# Nanobody mutations against a SusE domain-containing protein

The target was the SusE outer membrane protein domain-containing protein from Flavobacteriia.

Target sequence: MSKYNYTLFLLLFLIISCQEIINEENISNDTIQLLAPTNDAILATKQKISFNWEFLSGATNYQLQIATPNFAAANQIVLDTLIGGNDFAVDSLAAKSYEWRVKGFNSAFETAYTSNAFSVE

Starting nanobody, numbered sequentially along the chain: QVQLQESGGGLVQAGGSLRLSCAASGSLSSGNSMGWYRQAPGKQREFVAISNNIGSGTAGSVKGRFTISRDNAKNTVYLQMNSLEPEDTAVYYCNVYQHYKGYWGQGTQVTVSA

Backbone model:
């Protein structure tokens, strides 16, 4: 019966299309290297704070988050943004304890978050 | 449900300046990020700059030459592009990121002649 042939062709077409989507570099075992603020850094109030990390080959974007006092017991998520670069400057932060973290990702894969703690005094 | 309108592109000689604008309308959150990406012929789209209510970031390749700024009352982001080089020739796209979703404009052409 010819109707089964059309159904088979439609299924094969869908399978082929899905395979082309999965051709991304697998970065899931890579680690983001955070540069600044370094872990346990102590920073002054009323100054610009630069957050930066090393570029990761295979990542098309990064997710940058900042929490106070930390992510495990956050009172506030101060920042949660998608960024294609490897740095971000915050105009100022209030005097508190903070944690910041970055993960890299592409259309198919992502790294774990890498975190540093810092404080503003 | 978010609409973006870029403007300010054009043709400029090397060493010149342009200012791009992007007005956002629709269902905008107060914590959104707005920014710019660009795509040169034959290249992948690359990050240029981003701004939100607490800070900003700029790609290393344009740092010191490009400055992002934002008018929250108008939901408008600006890209001041100074000391333009032929390698800056690209379509520049506005982007809004909110609630884990990105919205894109149609782009504005920037062409830098030698």
């Amino acid at each position: 019966m010819s109707k089964y042939n059309y159904t088979l062709f439609l299924l094969l077409f869908l399978i082929i299309s899905c395979q082309e989507i999965i051709n991304e570099e697998n970065i899931s075992n890579d680690t983001i290297q955070l540069l600044a603020p370094t872990n346990d850094a102590i920073l002054a109030t009323k100054q610009k704070i630069s957050f930066n990390w090393e570029f990761l080959s295979g990542a098309t974007n990064y997710q940058l988050q900042i929490a106070t006092p930390n992510f495990a017991a956050a009172n506030q998520i101060v920042l949660d943004t998608l960024i294609g670069g490897n740095d971000f400057a915050v105009d100022s932060l209030a005097a508190k304890s903070y944690e910041w973290r970055v993960k890299g990702f592409n259309s198919a894969f992502e790294t774990a978050y890498t975190s540093n703690a810092f404080s503003v005094e | 449900q978010v609409q973006l309108q870029e403007s300010g592109g054009g043709l400029v000689q090397a060493g010149g300046s342009l200012r791009l604008s992007c007005a956002a309308s629709g269902s905008l959150s107060s914590g959104n990020s707005m920014g710019w990406y660009r795509q040169a012929p034959g290249k992948q789209r690359e990050f240029v700059a981003i701004s939100n209510n607490i800070g900003s970031g700029t790609a290393g390749s344009v740092k010191g030459r490009f400055t992002i700024s934002r008018d929250n009352a108008k939901n408008t982001v600006y890209l001041q592009m100074n000391s333009l080089e032929p390698e800056d020739t690209a379509v520049y796209y506005c982007n809004v990121y909110q609630h884990y979703k990105g919205y894109w404009g149609q782009g504005t052409q920037v062409t830098v002649s030698a």

All structures and binding effects described here were computed, not observed in experiments.

## Trial 1: G102->Q

With G102->Q in CDR3, the nanobody was predicted to bind much more tightly. Glycine had made no lasting contact, whereas glutamine rested against target L82. Although its tip is polar, glutamine has methylene groups that can cover a hydrophobic neighbor, which may explain the gain. This design became the incumbent.

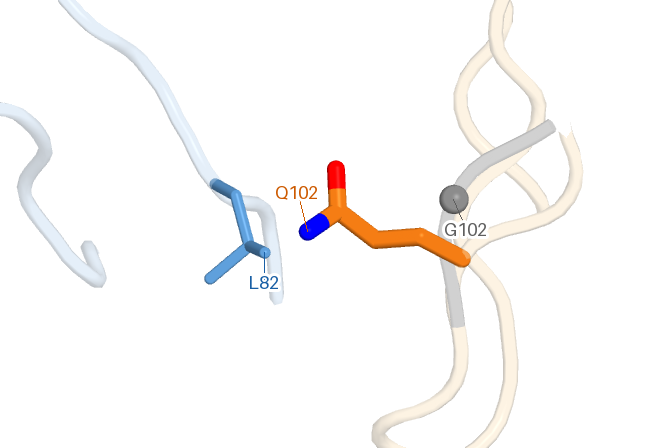
G102->Q beside target L82, with the old side chain in gray, the new one in orange and target residues in blue. In every panel, a dashed line is a polar contact in that particular model; the text goes by what most predictions agree on, which may be fewer bonds.

## Trial 2: I54->Y

The predicted effect of I54->Y in CDR2 was negative. Isoleucine had lain against target L79 and V90 and formed a backbone hydrogen bond with D91. Tyrosine kept all of these and added V78, so the contacts alone did not explain why it fell short.

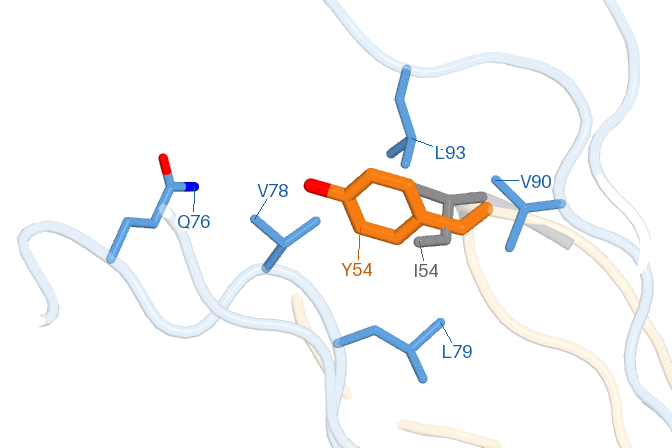
I54->Y with target Q76, V78, L79, V90 and L93.

## Trial 3: I50->L, N52->R and Q102->L

Computed binding went down sharply when I50->L and N52->R in CDR2 were combined with Q102->L in CDR3. No reliable docking emerged. In the incumbent, I50 sat against target I83 and F88, N52 grazed L79, T81 and F88, and Q102 covered L82. A long, charged arginine may have been hard to fit into that largely hydrophobic spot, but no mutation could be blamed individually.

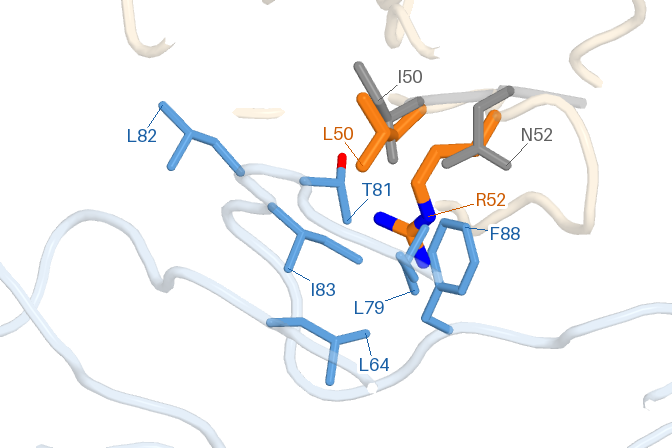
I50->L and N52->R laid onto the earlier design's pose, with target L64, L79, T81, L82, I83 and F88.

## Trial 4: I54->V

I54->V was expected to reduce affinity. Valine retained the contact with target L79 and the backbone bond to D91 but no longer reached V90. Together with the tyrosine result, this suggested that isoleucine's size and shape suited the site, since neither a shorter nor a bulkier side chain matched it.

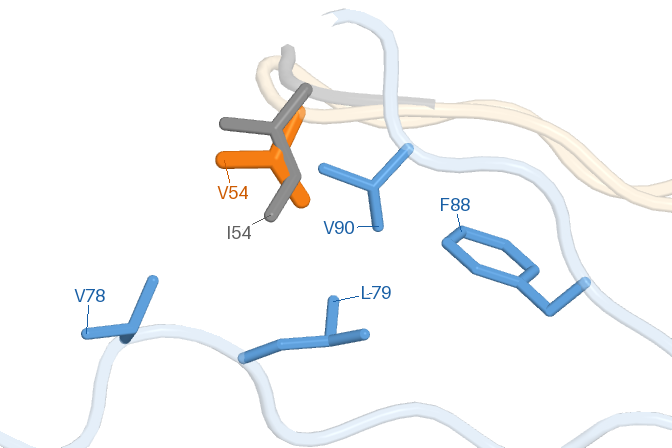
I54->V with target V78, L79, F88 and V90.

## Trial 5: G31->L

G31->L in CDR1 left predicted binding about the same. Leucine settled against target I77 and L79, where glycine had had no stable partner. The new hydrophobic contact brought no evident benefit, and the mutation was not retained.

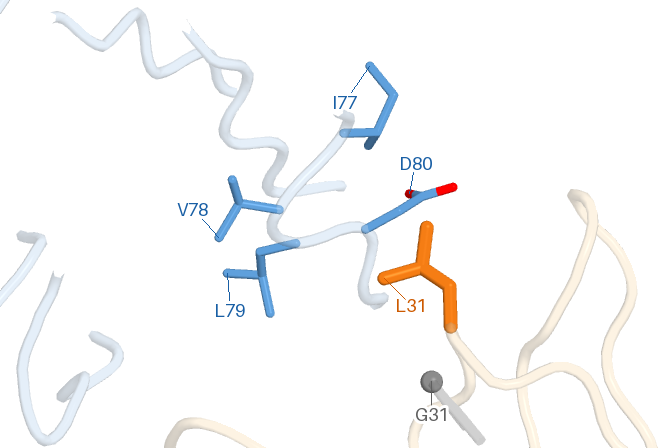
G31->L with target I77, V78, L79 and D80.

## Trial 6: G31->L, N32->F and S56->T

A variant with G31->L and N32->F in CDR1 and S56->T in CDR2 was predicted to bind more weakly. L31 now only brushed target I77, V78 and D80, and F32, like the asparagine before it, found no lasting partner. T56 preserved serine's backbone hydrogen bond to target A89. An aromatic ring with nothing to bury against may have been a liability, although its effect was not isolated.

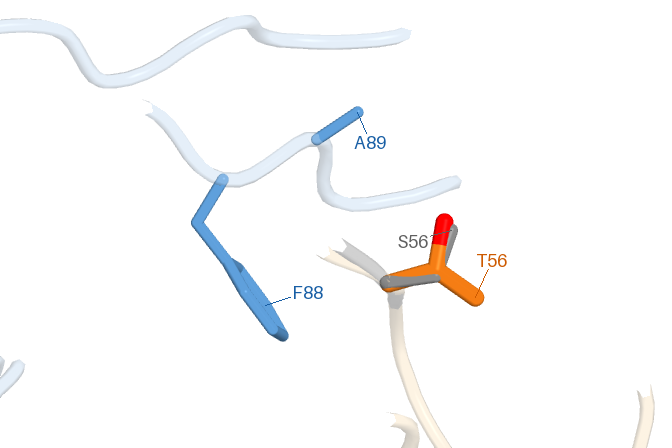
S56->T with target F88 and A89.

## Trial 7: S56->D

For S56->D, the predicted effect was strongly negative. The backbone hydrogen bond to target A89 survived, so the contacts offered no direct explanation. That part of the target chain carries D87 and D91, and another negative charge nearby may have been unfavorable.

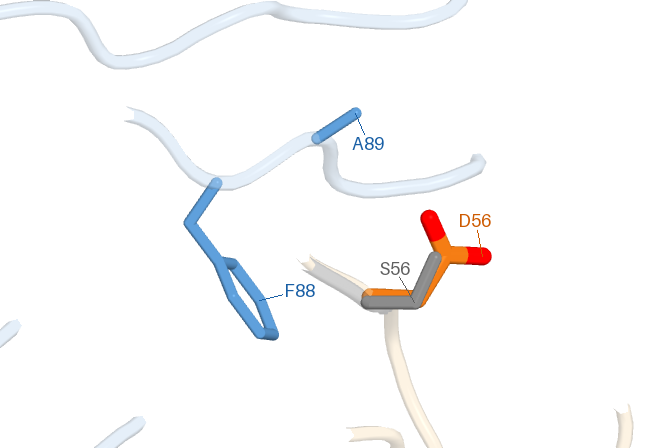
S56->D with target F88 and A89.

## Trial 8: N52->G, S56->T and T58->Y

Together, the CDR2 mutations N52->G, S56->T and T58->Y were expected to enhance affinity. G52 stayed in light contact with target L79 and F88 but lost asparagine's slight contact with T81. T56 kept the backbone bond to A89, and Y58 skimmed G85 as well as the D87 that threonine had brushed.

Elsewhere in the loop, binder N53 gained a hydrogen bond to the backbone of target V78, while I54 lost its backbone bond to D91. Removing the side chain at 52 may have let the loop settle differently, but the credit belonged to the set. All three mutations joined Q102 in the new incumbent.

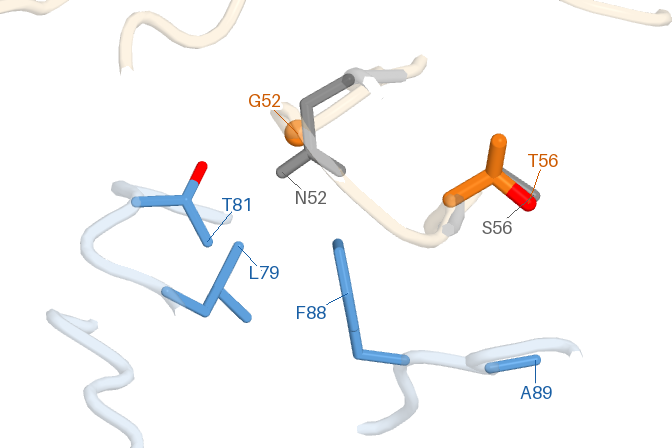
S56->T and N52->G with target L79, T81, F88 and A89.

## Trial 9: Y100->M

Computed binding was essentially unchanged by Y100->M in CDR3. Tyrosine had only grazed target Q63, Q65 and D80, and methionine made no persistent contact. The position appeared to contribute little in this design, and the incumbent kept Y100.

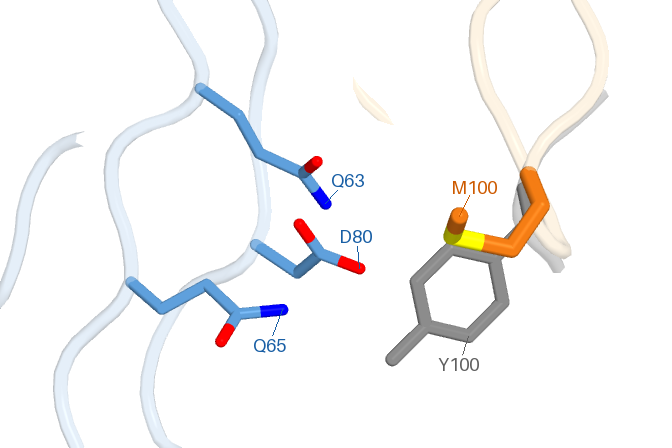
Y100->M with target Q63, Q65 and D80.

## Trial 10: I50->F, Y97->L and Y100->Q

With I50->F in CDR2 and Y97->L and Y100->Q in CDR3, the nanobody was predicted to bind much more weakly. It also docked differently. Position 50 moved from target I83 and F88 to V78, L79 and V90, and position 100 left the vicinity of Q63, Q65 and D80 for I77.

Y97 had hydrogen-bonded to target Q63 while lying across D80, T81 and L82. Leucine, which has no polar side-chain group, instead met I77, L79 and D80. Losing that anchor or enlarging position 50 could each have disturbed the original fit.

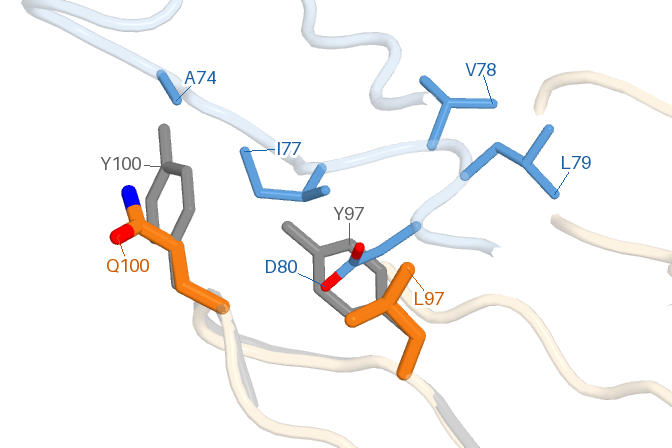
Y97->L and Y100->Q, with the old binder laid onto the new pose, beside target A74, I77, V78, L79 and D80.

## Trial 11: I54->R

I54->R was expected to reduce affinity greatly. Arginine kept the contact with target V90 and reached V78 and L93, but gave up L79. Placing a charged group among these aliphatic residues probably cost more than the new contacts returned. Like tyrosine and valine, it was a poorer match than isoleucine.

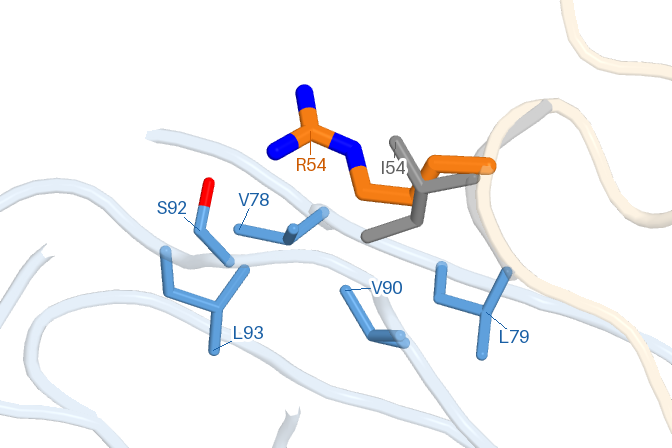
I54->R with target V78, L79, V90, S92 and L93.

## Trial 12: G55->Y, T56->D and Y97->E

The combination of G55->Y and T56->D in CDR2 with Y97->E in CDR3 had a strongly negative predicted effect. The variant could not be placed on the target with confidence. G55 had lain close to target F88, A89 and V90, T56 had bonded to the A89 backbone, and Y97 had engaged Q63 and D80 through L82. Aspartate at 56 had already been unfavorable alone, and glutamate at 97 might have been repelled by target D80.

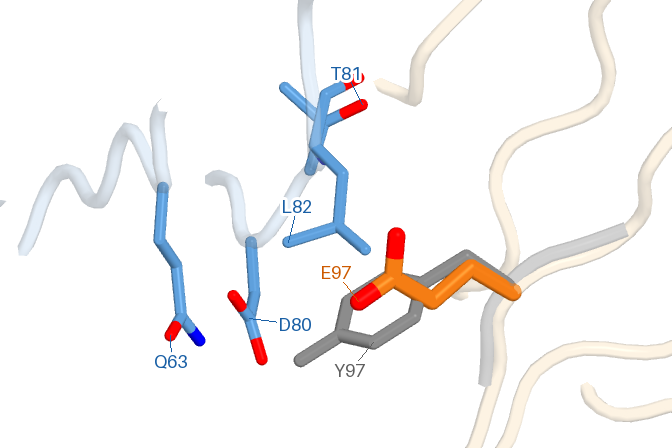
Y97->E laid onto the earlier design's pose, with target Q63, D80, T81 and L82.

## Trial 13: I54->W, G55->I and Y58->I

Computed binding dropped steeply with I54->W, G55->I and Y58->I, all in CDR2. No dependable complex was obtained. The mutations replaced the isoleucine against target L79 and V90, the glycine beside F88 through V90, and the tyrosine near G85 and D87. Added bulk at two adjacent positions may have crowded the loop, though the three effects could not be separated.

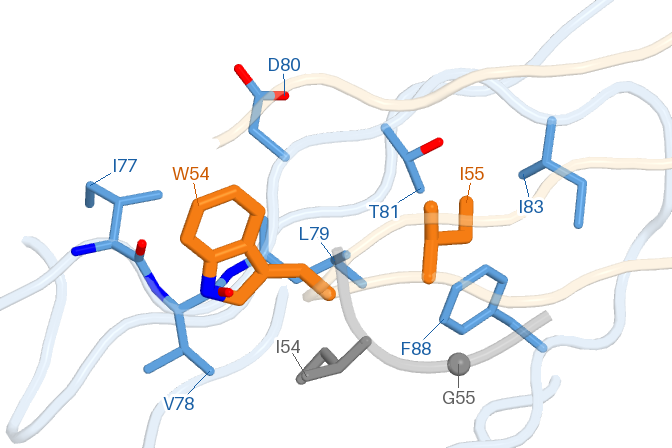
I54->W and G55->I laid onto the earlier design's pose, with target I77, V78, L79, D80, T81, I83 and F88.

## Trial 14: G52->A, I54->Y and Y97->Q

The variant carrying G52->A and I54->Y in CDR2 and Y97->Q in CDR3 was predicted to bind far more weakly. Its placement on the target was uncertain. Tyrosine at 54 had been unfavorable before, and alanine added a methyl group where G52 approached target L79 and F88. Glutamine at 97 could in principle still bond to target Q63, but it lacked the ring that had covered D80 through L82. Any of these could have contributed.

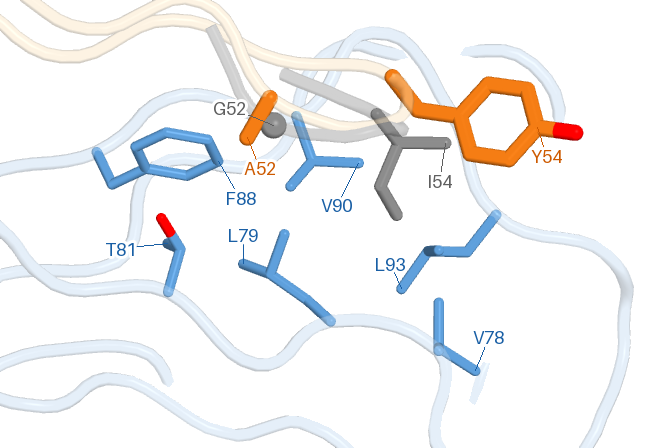
I54->Y and G52->A with target V78, L79, T81, F88, V90 and L93.

## Trial 15: G52->L

On its own, G52->L had a large negative predicted effect. Leucine pressed against target L79, T81 and F88, where glycine had only brushed L79 and F88. Binder I54 regained its backbone bond to D91, and Y100 bonded to D80. However, binder S33 lost its hydrogen bond to T81, N53 lost its bond to V78, and Y97 came away from D80. The larger side chain apparently made its contacts by displacing its neighbors.

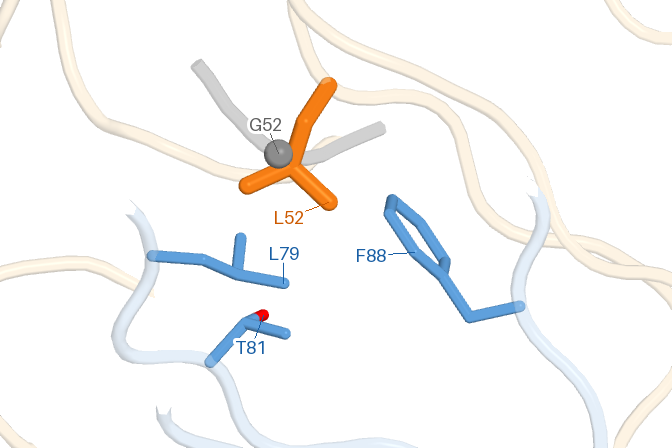
G52->L with target L79, T81 and F88.

## Trial 16: G55->A

Computed binding went down sharply with G55->A. Glycine had lightly touched target F88, A89 and V90, and with alanine no trustworthy binding arrangement was found. There may have been no room for even a methyl group, or the loop may have needed backbone angles that favor glycine. Either reading also fitted the variants containing tyrosine or isoleucine here.

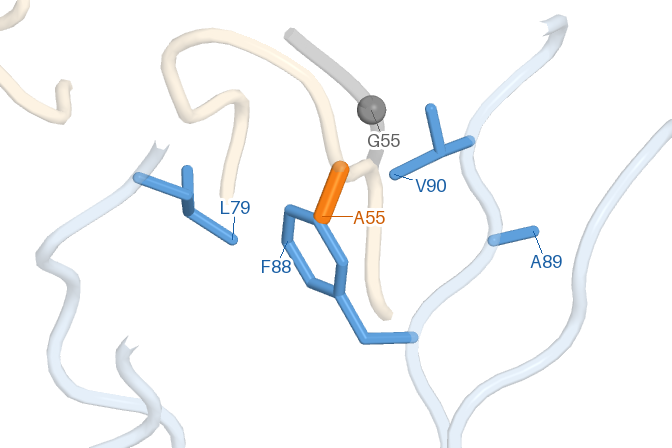
G55->A laid onto the earlier design's pose, with target L79, F88, A89 and V90.

## The final design

The best design came from trial 8 and carried N52->G, S56->T, T58->Y and G102->Q. It was predicted to bind much more tightly than the starting nanobody, with a confidently modelled interface.

Final sequence: QVQLQESGGGLVQAGGSLRLSCAASGSLSSGNSMGWYRQAPGKQREFVAISGNIGTGYAGSVKGRFTISRDNAKNTVYLQMNSLEPEDTAVYYCNVYQHYKQYWGQGTQVTVSA

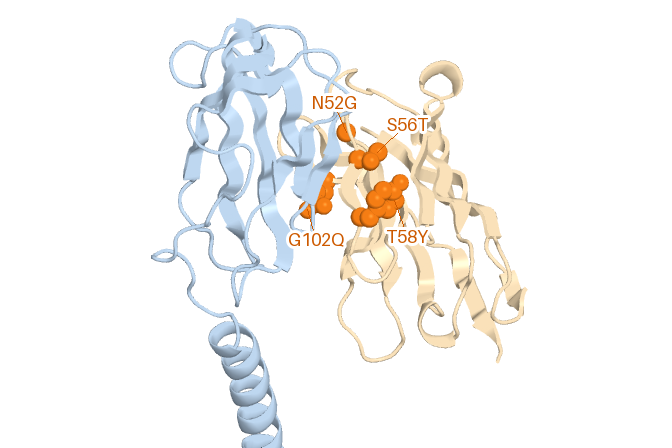
The whole final complex, with the target in pale blue, the binder in pale orange and side chains that differ from the start as orange spheres.

## What this target wants from a binder

The predictions favored hydrophobic coverage of the target strands spanning V78 to V90. Binder I54 met L79 and V90 and outperformed smaller, aromatic and charged replacements. I50 covered I83 and F88, although it was never changed alone. In CDR3, Y97 combined a ring over D80 through L82 with a hydrogen bond to Q63, and glutamine at 102 over L82 gave the only isolated gain.

Polar contacts surrounded this core. Binder S33 bonded to target T81, and N53 and T56 to the backbone of V78 and A89, respectively. From the framework, Y37 bonded to target N61, K63 formed a salt bridge with D87, and F47 lay over I83 through G85. Of these positions only 56 was varied, and neutral serine or threonine suited it.

The predictions also favored a compact CDR2, with glycine at 55 and little or no side chain at 52. They argued against bulk at either position, aspartate at 56 and, less directly, replacing Y97. Leucine at 31 and methionine at 100 offered no computed advantage. Extra contacts at 31, 52 and 54 did not improve predicted binding, so an added contact was best judged by whether it suited the site and preserved the interactions around it.